# Reading a nanobody interface on a Bacteroidota lipoprotein

The target is a Bacteroidota lipoprotein, or possibly one domain of it. Its site combines a helical face with neighboring loops and strands.

Target sequence: MRKKHLLYTVALLLAFSSCHRSLEDRAARECKEYTERKCPTPDVNNTRMDSMVFEPSSRTIHYYHTLLGVADNEKAVTSKKAELRRALGEALKADPGTKGYKDAGFSFRYTYHSEKAPSKVLFDVTYTAKDYQR

Starting nanobody (VHH): QVQLAESGGGLVQPGGSLRLSCSASGGFDDFLFTGWYRQAPGKQRELVASIFNIGGLLTNYADSVKGRFTISRDNVEKRVYLEMNNLKPEDTAVYYCNADNDEGDYWGQGTQVTVSS

Here is the predicted structure of the unmutated complex.
Amino acid sequence: MRKKHLLYTVALLLAFSSCHRSLEDRAARECKEYTERKCPTPDVNNTRMDSMVFEPSSRTIHYYHTLLGVADNEKAVTSKKAELRRALGEALKADPGTKGYKDAGFSFRYTYHSEKAPSKVLFDVTYTAKDYQR
Amino acid sequence: QVQLAESGGGLVQPGGSLRLSCSASGGFDDFLFTGWYRQAPGKQRELVASIFNIGGLLTNYADSVKGRFTISRDNVEKRVYLEMNNLKPEDTAVYYCNADNDEGDYWGQGTQVTVSS
């Protein structure tokens, strides 16, 4: 176990040393790669993701979406705004793909634009650790 | 005007199960929001479970029903379901189907669920 113990010790030191930096760097890289390779995503239930951006100063993963069809409706979104905020928060809590970032206390922001009027924001919400660590 | 119809209510013992169903004549594809609300005697109506037609994953549950109730939508059958397991006396209420879109906010007539020995 001498060689495994040495490799184990070196790997642990590198993992610990890079954890503070590699999480933010990893988030930035993953957001950039996902945006470049997958966005705009296919339309799913009247929604398309346009980009995913890491904002390092606030440690925030920011999702930009466009609402289409029946979801591209300011009146309906406003009517159910509280329910939508709760539903997105529950989806964030349940998402295993963000667990490492949630454990590290990252914030998550969701911005939804109108397809018919792309400069119009229909819904915008930010979740902090207080919102999803319950 | 859209017509919503609930079914599946009834009397059940504590720990039992029921499945509520809601139908809409045109189906649910045209609705941003579909949800189940309930109202117990002397209480205000409360959201139980909901689906937003946004992304693929936006369901939500009241804290009191998490892990026991499941909302789902079947676009072929044009129905929304509420699967209720491990029912408790506190779940006794009239349950209402709700659907909301750019044309209106629509409600069913309600179906009674009674959880009692």

Numbering runs sequentially along each chain, without an antibody scheme. Substitutions are always in the binder, and each design is compared with the best so far, the incumbent. All structures and binding changes are computed, and none is confirmed by measurement.

## 1. F31L

Problem: F31, in CDR1, grazes target V70. Is predicted binding preserved in the F31L variant?

Solution: Yes, essentially preserved, though the modelled pose is uncertain. The ring probably contributes little. The starting design remains the incumbent.

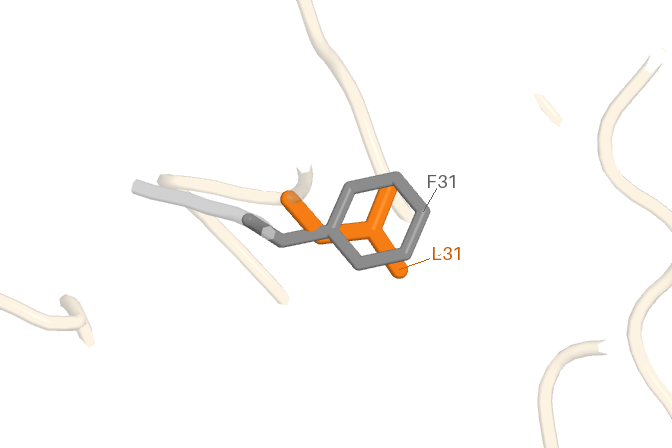
F31L, with the old side chain gray and the new one orange; target residues, blue in these close-ups, are too distant to appear here. Only one of the repeated predictions is pictured each time, with dashes for its possible hydrogen bonds; a bond that most other predictions lack is treated as absent in the text.

## 2. L58F

Problem: L58, in CDR2, rests against target L88. Does L58F improve predicted binding, or is it a liability?

Solution: It's a predicted liability, with no reliable pose. A rigid ring may be too bulky against this helix.

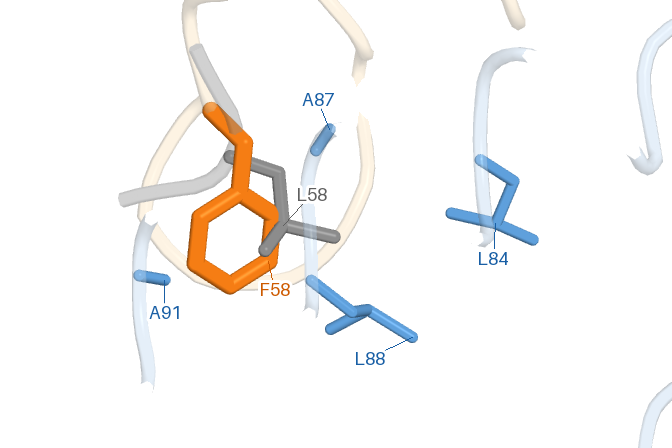
L58F beside target L84, A87, L88 and A91.

## 3. F52Y/G56R

Problem: In CDR2, F52 lies against target K80, E83 and L84, while G56 brushes N45. Does modelled binding survive F52Y/G56R intact?

Solution: No, it is predicted to weaken, and the pose is unresolved. Either a buried hydroxyl or a long charged chain replacing glycine could be responsible.

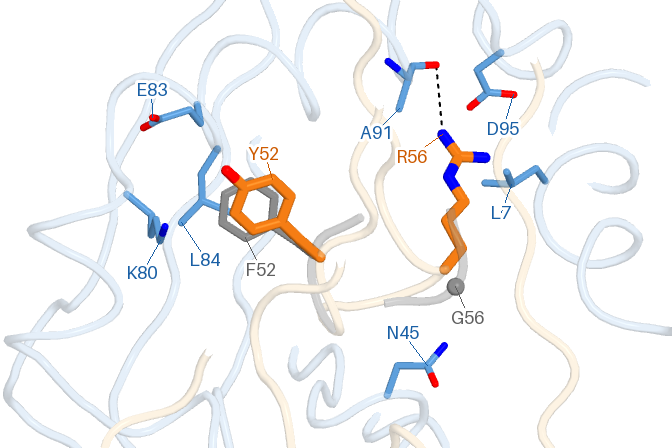
F52Y/G56R near target N45, K80, E83 and L84.

## 4. L32G/N53S

Problem: CDR1's L32 covers target A71, A76 and V77; CDR2's N53 makes a backbone hydrogen bond with target N46. I hope you don't mind my asking, but does L32G/N53S reduce the predicted hold on the target?

Solution: Yes, the computed hold is reduced, with no dependable pose. Glycine would leave a hydrophobic patch uncovered, though N53S may also contribute.

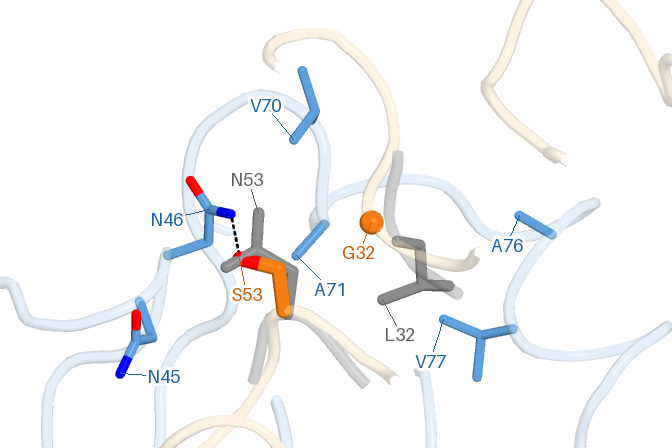
L32G/N53S near target N46, A71, A76 and V77.

## 5. L57M/D102E

Problem: CDR2's L57 has no lasting target contact, and CDR3's D102 meets target N73. Is predicted binding preserved with L57M/D102E?

Solution: Yes, it is modelled as about equal, so the incumbent stays. M57 skims N45, E102 still meets N73, and binder D100 reaches target A76. These conservative changes seem to add little.

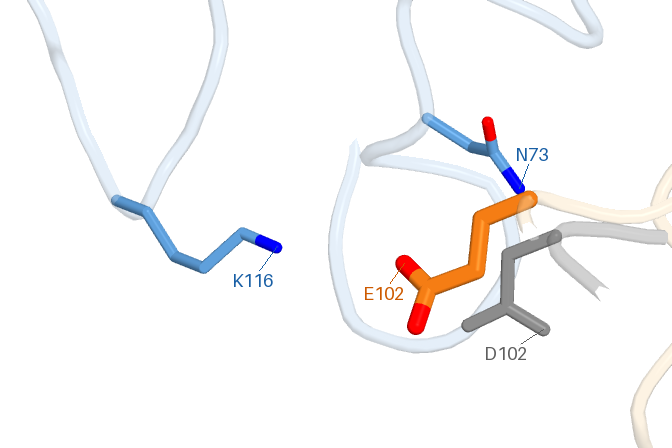
D102E beside target N73 and K116.

## 6. D30E/G56M

Problem: CDR1's D30 lightly touches target V70, as G56 does N45. Does D30E/G56M help predicted binding, or is it a liability?

Solution: It's a liability in the model, and the pose is uncertain. Both designs replacing G56 fare worse, hinting that the loop needs glycine's flexibility, but neither isolates it.

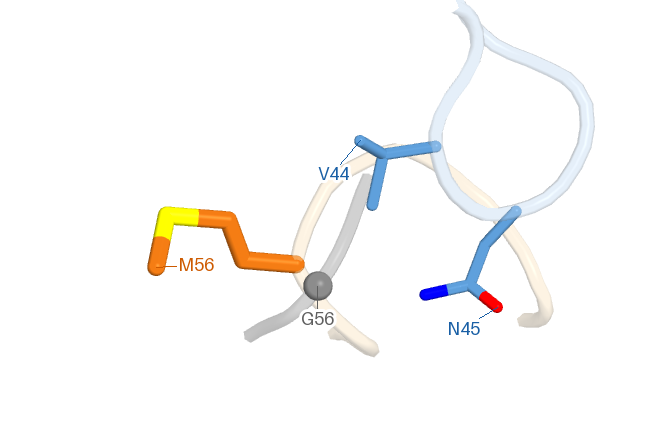
G56M beside target V44 and N45.

## 7. L32Q

Problem: L32 sits on the target's A71, A76 and V77. Does computed binding survive L32Q intact?

Solution: No, predicted binding weakens, without a trustworthy pose. Glutamine is roughly leucine's size, so its polar amide is the likely mismatch with this nonpolar patch.

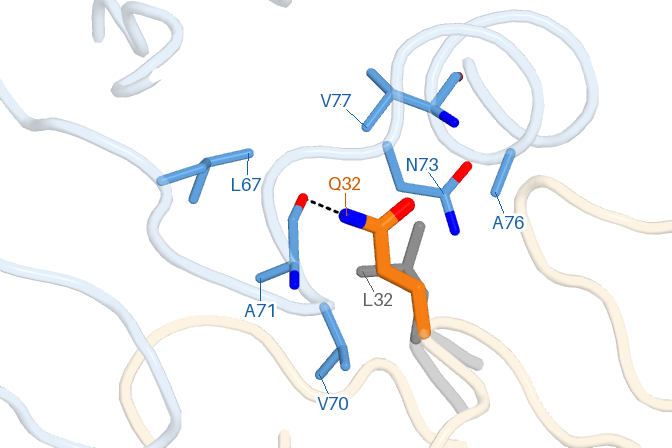
L32Q among target A71, A76 and V77.

## 8. N98Y

Problem: N98, in CDR3, hydrogen-bonds to target K80. Does N98Y loosen the predicted hold?

Solution: No, the modelled hold becomes firmer, and N98Y joins the incumbent. Y98 only grazes K80, but binder I54 now meets target A71, L57 meets N45, and Y61 gains a backbone hydrogen bond with R86. The ring may help indirectly, by adjusting how the nanobody sits.

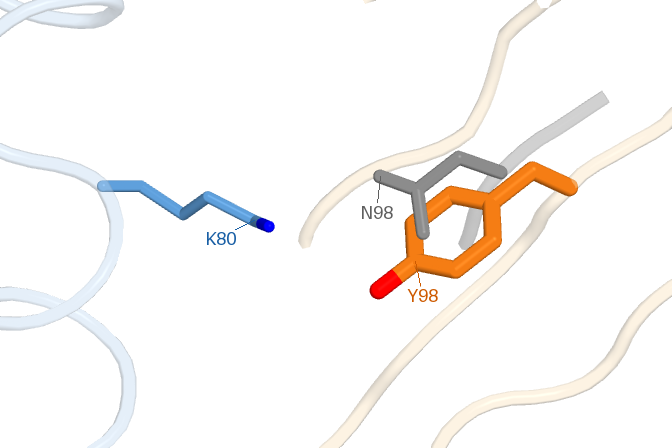
N98Y beside target K80.

## 9. F52D

Problem: F52 spans target K80, E83 and L84. Is predicted binding preserved in the F52D variant?

Solution: No, it's greatly reduced in the prediction, and no clear pose emerges. Aspartate removes a broad nonpolar surface and probably puts negative charge near E83.

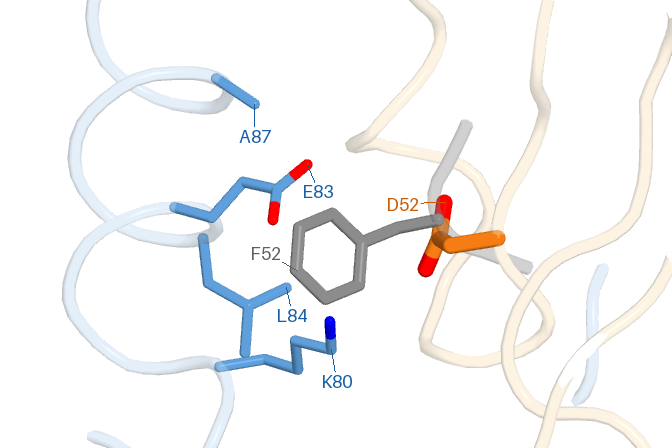
F52D facing target K80, E83, L84 and A87.

## 10. L57F/D100L

Problem: In the incumbent, L57 contacts target N45, and CDR3's D100 forms a salt bridge with target K80. Does L57F/D100L improve predicted binding, or is it a liability?

Solution: It greatly improves predicted binding, and both substitutions carry forward. F57 stays against N45, while L100 lies on A76 and K80. Binder Y37 gains a hydrogen bond to K80, and Y98 settles against that lysine. Binder I54 trades target A71 for L67, and D102 loses a hydrogen bond to N73. Covering lysine's hydrocarbon stem may be worth more than an exposed salt bridge.

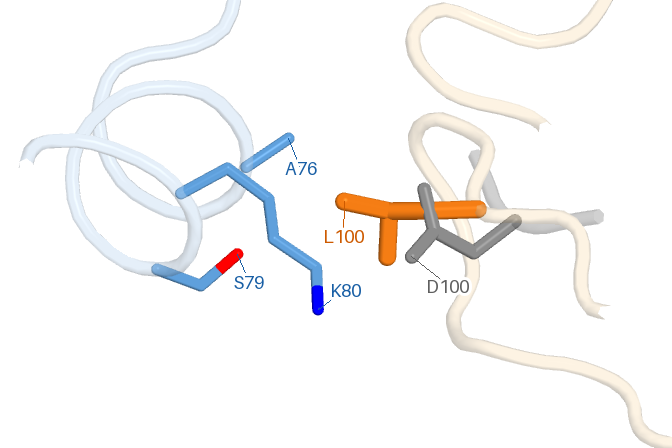
D100L beside target A76, S79 and K80.

## 11. D30G/L32D

Problem: D30 skims target V70, and L32 covers A71, A76 and V77. Does modelled binding survive D30G/L32D intact?

Solution: No, it is predicted to weaken sharply, with the pose in doubt. Burying a charge on that patch is the likely cost, consistent with L32Q, although D30G is not tested alone.

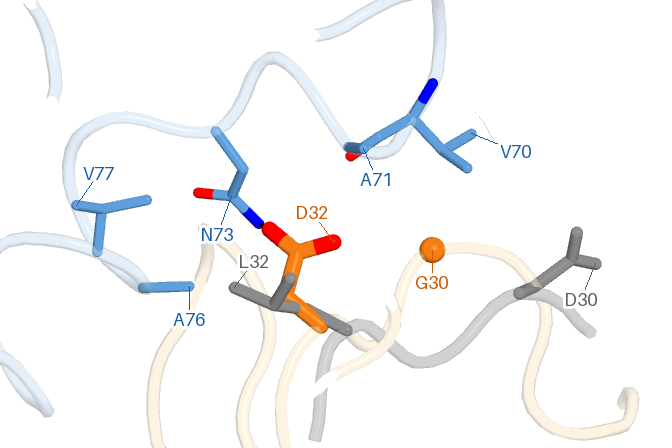
D30G/L32D near target V70, A71, A76 and V77.

## 12. G55N

Problem: CDR2's G55 makes backbone hydrogen bonds with target N45 and T47. Does G55N reduce the predicted hold?

Solution: No, the computed hold is about the same, and the incumbent stays. N55 still bonds to both residues and adds a hydrogen bond to target Y112, but loses the backbone-to-backbone link with N45. The gain and loss may cancel.

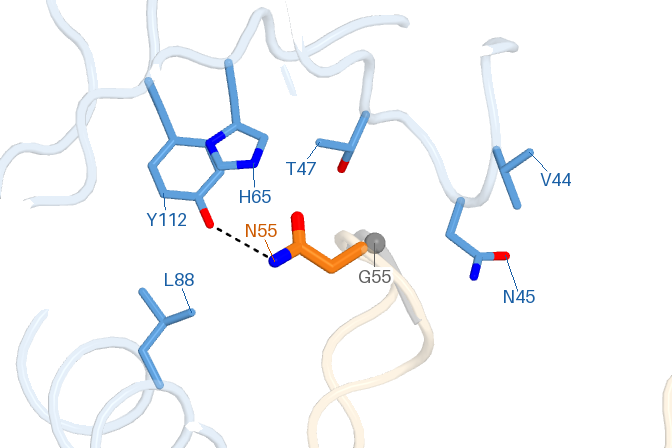
G55N near target N45, T47 and Y112.

## 13. F33L/G55Y

Problem: CDR1's F33 leans on target K80 and E83, while G55 bonds to N45 and T47. Is predicted binding preserved with F33L/G55Y?

Solution: No, modelled binding falls steeply. L33 keeps K80 but loses E83. Y55 presses on T47, retaining backbone bonds to it and N45. Binder I54 leaves target L67, and D102 leaves N73. Lost helix coverage, crowding at 55, or both could explain this.

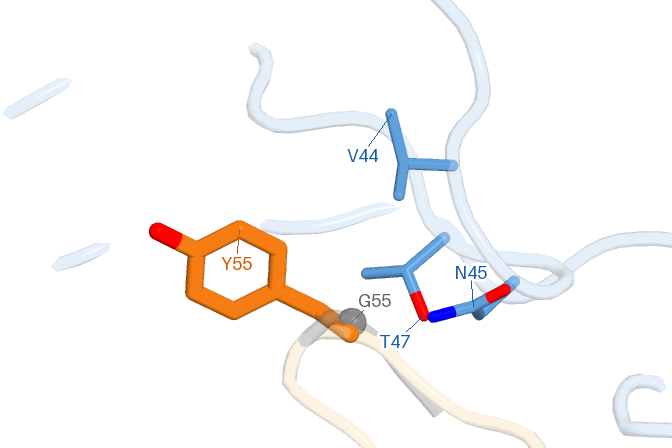
G55Y beside target V44, N45 and T47.

## 14. L58V

Problem: L58 reaches target L88. Does L58V improve predicted binding, or is it a liability?

Solution: It's a predicted liability. V58 touches A87 instead of L88. With phenylalanine also worse, leucine's length and shape seem to fit best.

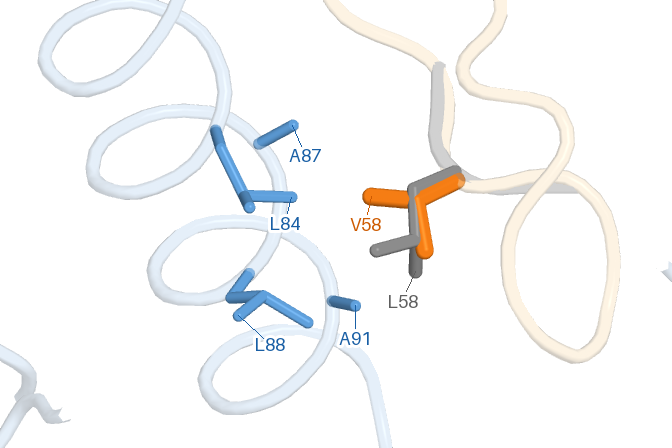
L58V beside target A87 and L88.

## 15. F57L

Problem: F57 rests on target N45. Does computed binding survive the reversion F57L intact?

Solution: Yes, essentially intact in the model, and the incumbent keeps F57. Leucine makes the same contact, which points to D100L as the source of design 10's gain.

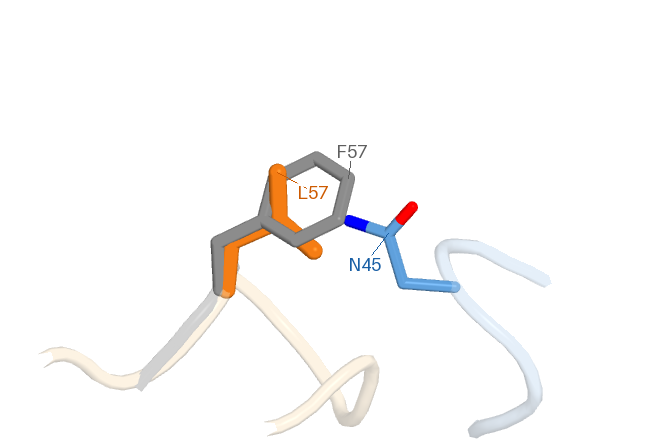
F57L beside target N45.

## 16. D30S/F57P

Problem: D30 brushes target V70, and F57 lies against N45. Does D30S/F57P reduce the predicted hold?

Solution: No, the modelled hold becomes firmer, and both substitutions enter the incumbent. S30 and P57 only graze V70 and N45, respectively. Binder I54 regains target A71, while D102 loses N73. The contacts explain little; proline may stiffen CDR2, or removing a charge may help.

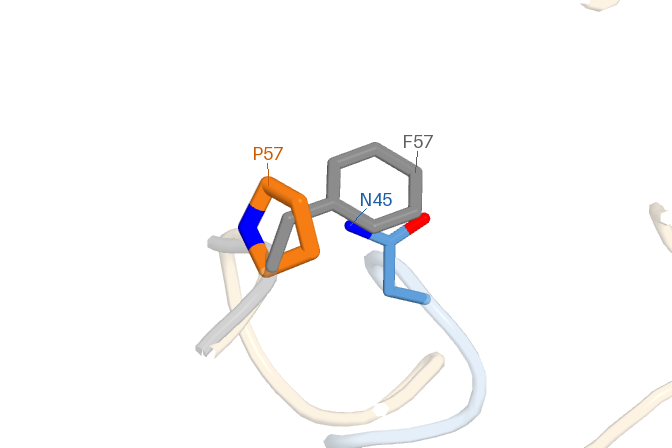
F57P beside target N45.

## 17. G55F/Y98G

Problem: G55 bonds to target N45 and T47, and Y98 lies against K80. Is predicted binding preserved with G55F/Y98G?

Solution: No, it's predicted to be reduced. F55 keeps the backbone bonds and leans on T47, but G98 has no lasting contact. Binder I54 loses target L67, and N60 loses its hydrogen bond to R86. Uncovering K80 or crowding CDR2 could each be responsible.

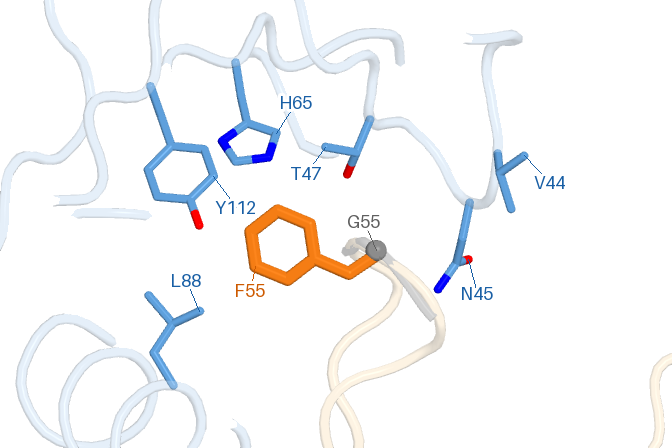
G55F near target N45, T47 and Y112.

## What this target wants

The best design carries D30S/F57P/N98Y/D100L. Its predicted binding is far better than the starting design's, and its interface is modelled with confidence.

Final sequence: QVQLAESGGGLVQPGGSLRLSCSASGGFDSFLFTGWYRQAPGKQRELVASIFNIGGPLTNYADSVKGRFTISRDNVEKRVYLEMNNLKPEDTAVYYCYALNDEGDYWGQGTQVTVSS

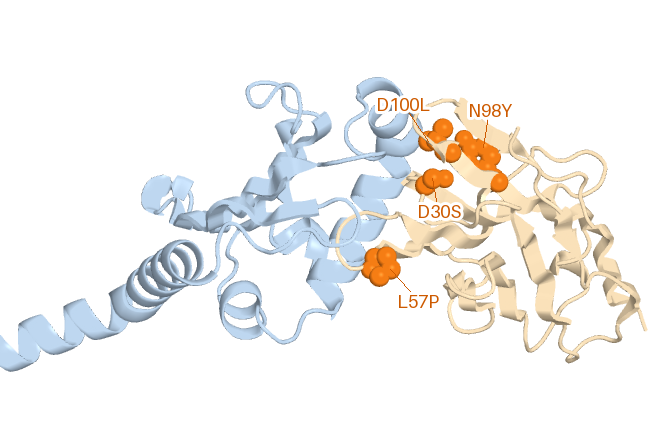
The final complex, with the target pale blue, the binder pale orange and the changed side chains as orange spheres.

The predictions favor nonpolar coverage of the helical face: binder L32 on target A71, A76 and V77, F52 on K80, E83 and L84, and L58 on L88. Around target K80, they favor aromatic F33 and Y98 and aliphatic L100, with Y37 supplying a hydrogen bond.

Binder N53, I54 and G55 make backbone hydrogen bonds with target N45, N46 and T47, and I54 also covers L67, A71 and L84. In the framework, N60, Y61 and D63 engage target R86, and K66 pairs with E90, though no design varies these framework residues. Position 57 accepts several nonpolar side chains, and 55 tolerates asparagine.

The predictions argue against polar or charged residues at 32 and 52, and against a larger or smaller side chain at 58. Rings at 55 and replacements for G56 also look unfavorable, although that evidence comes only from paired substitutions.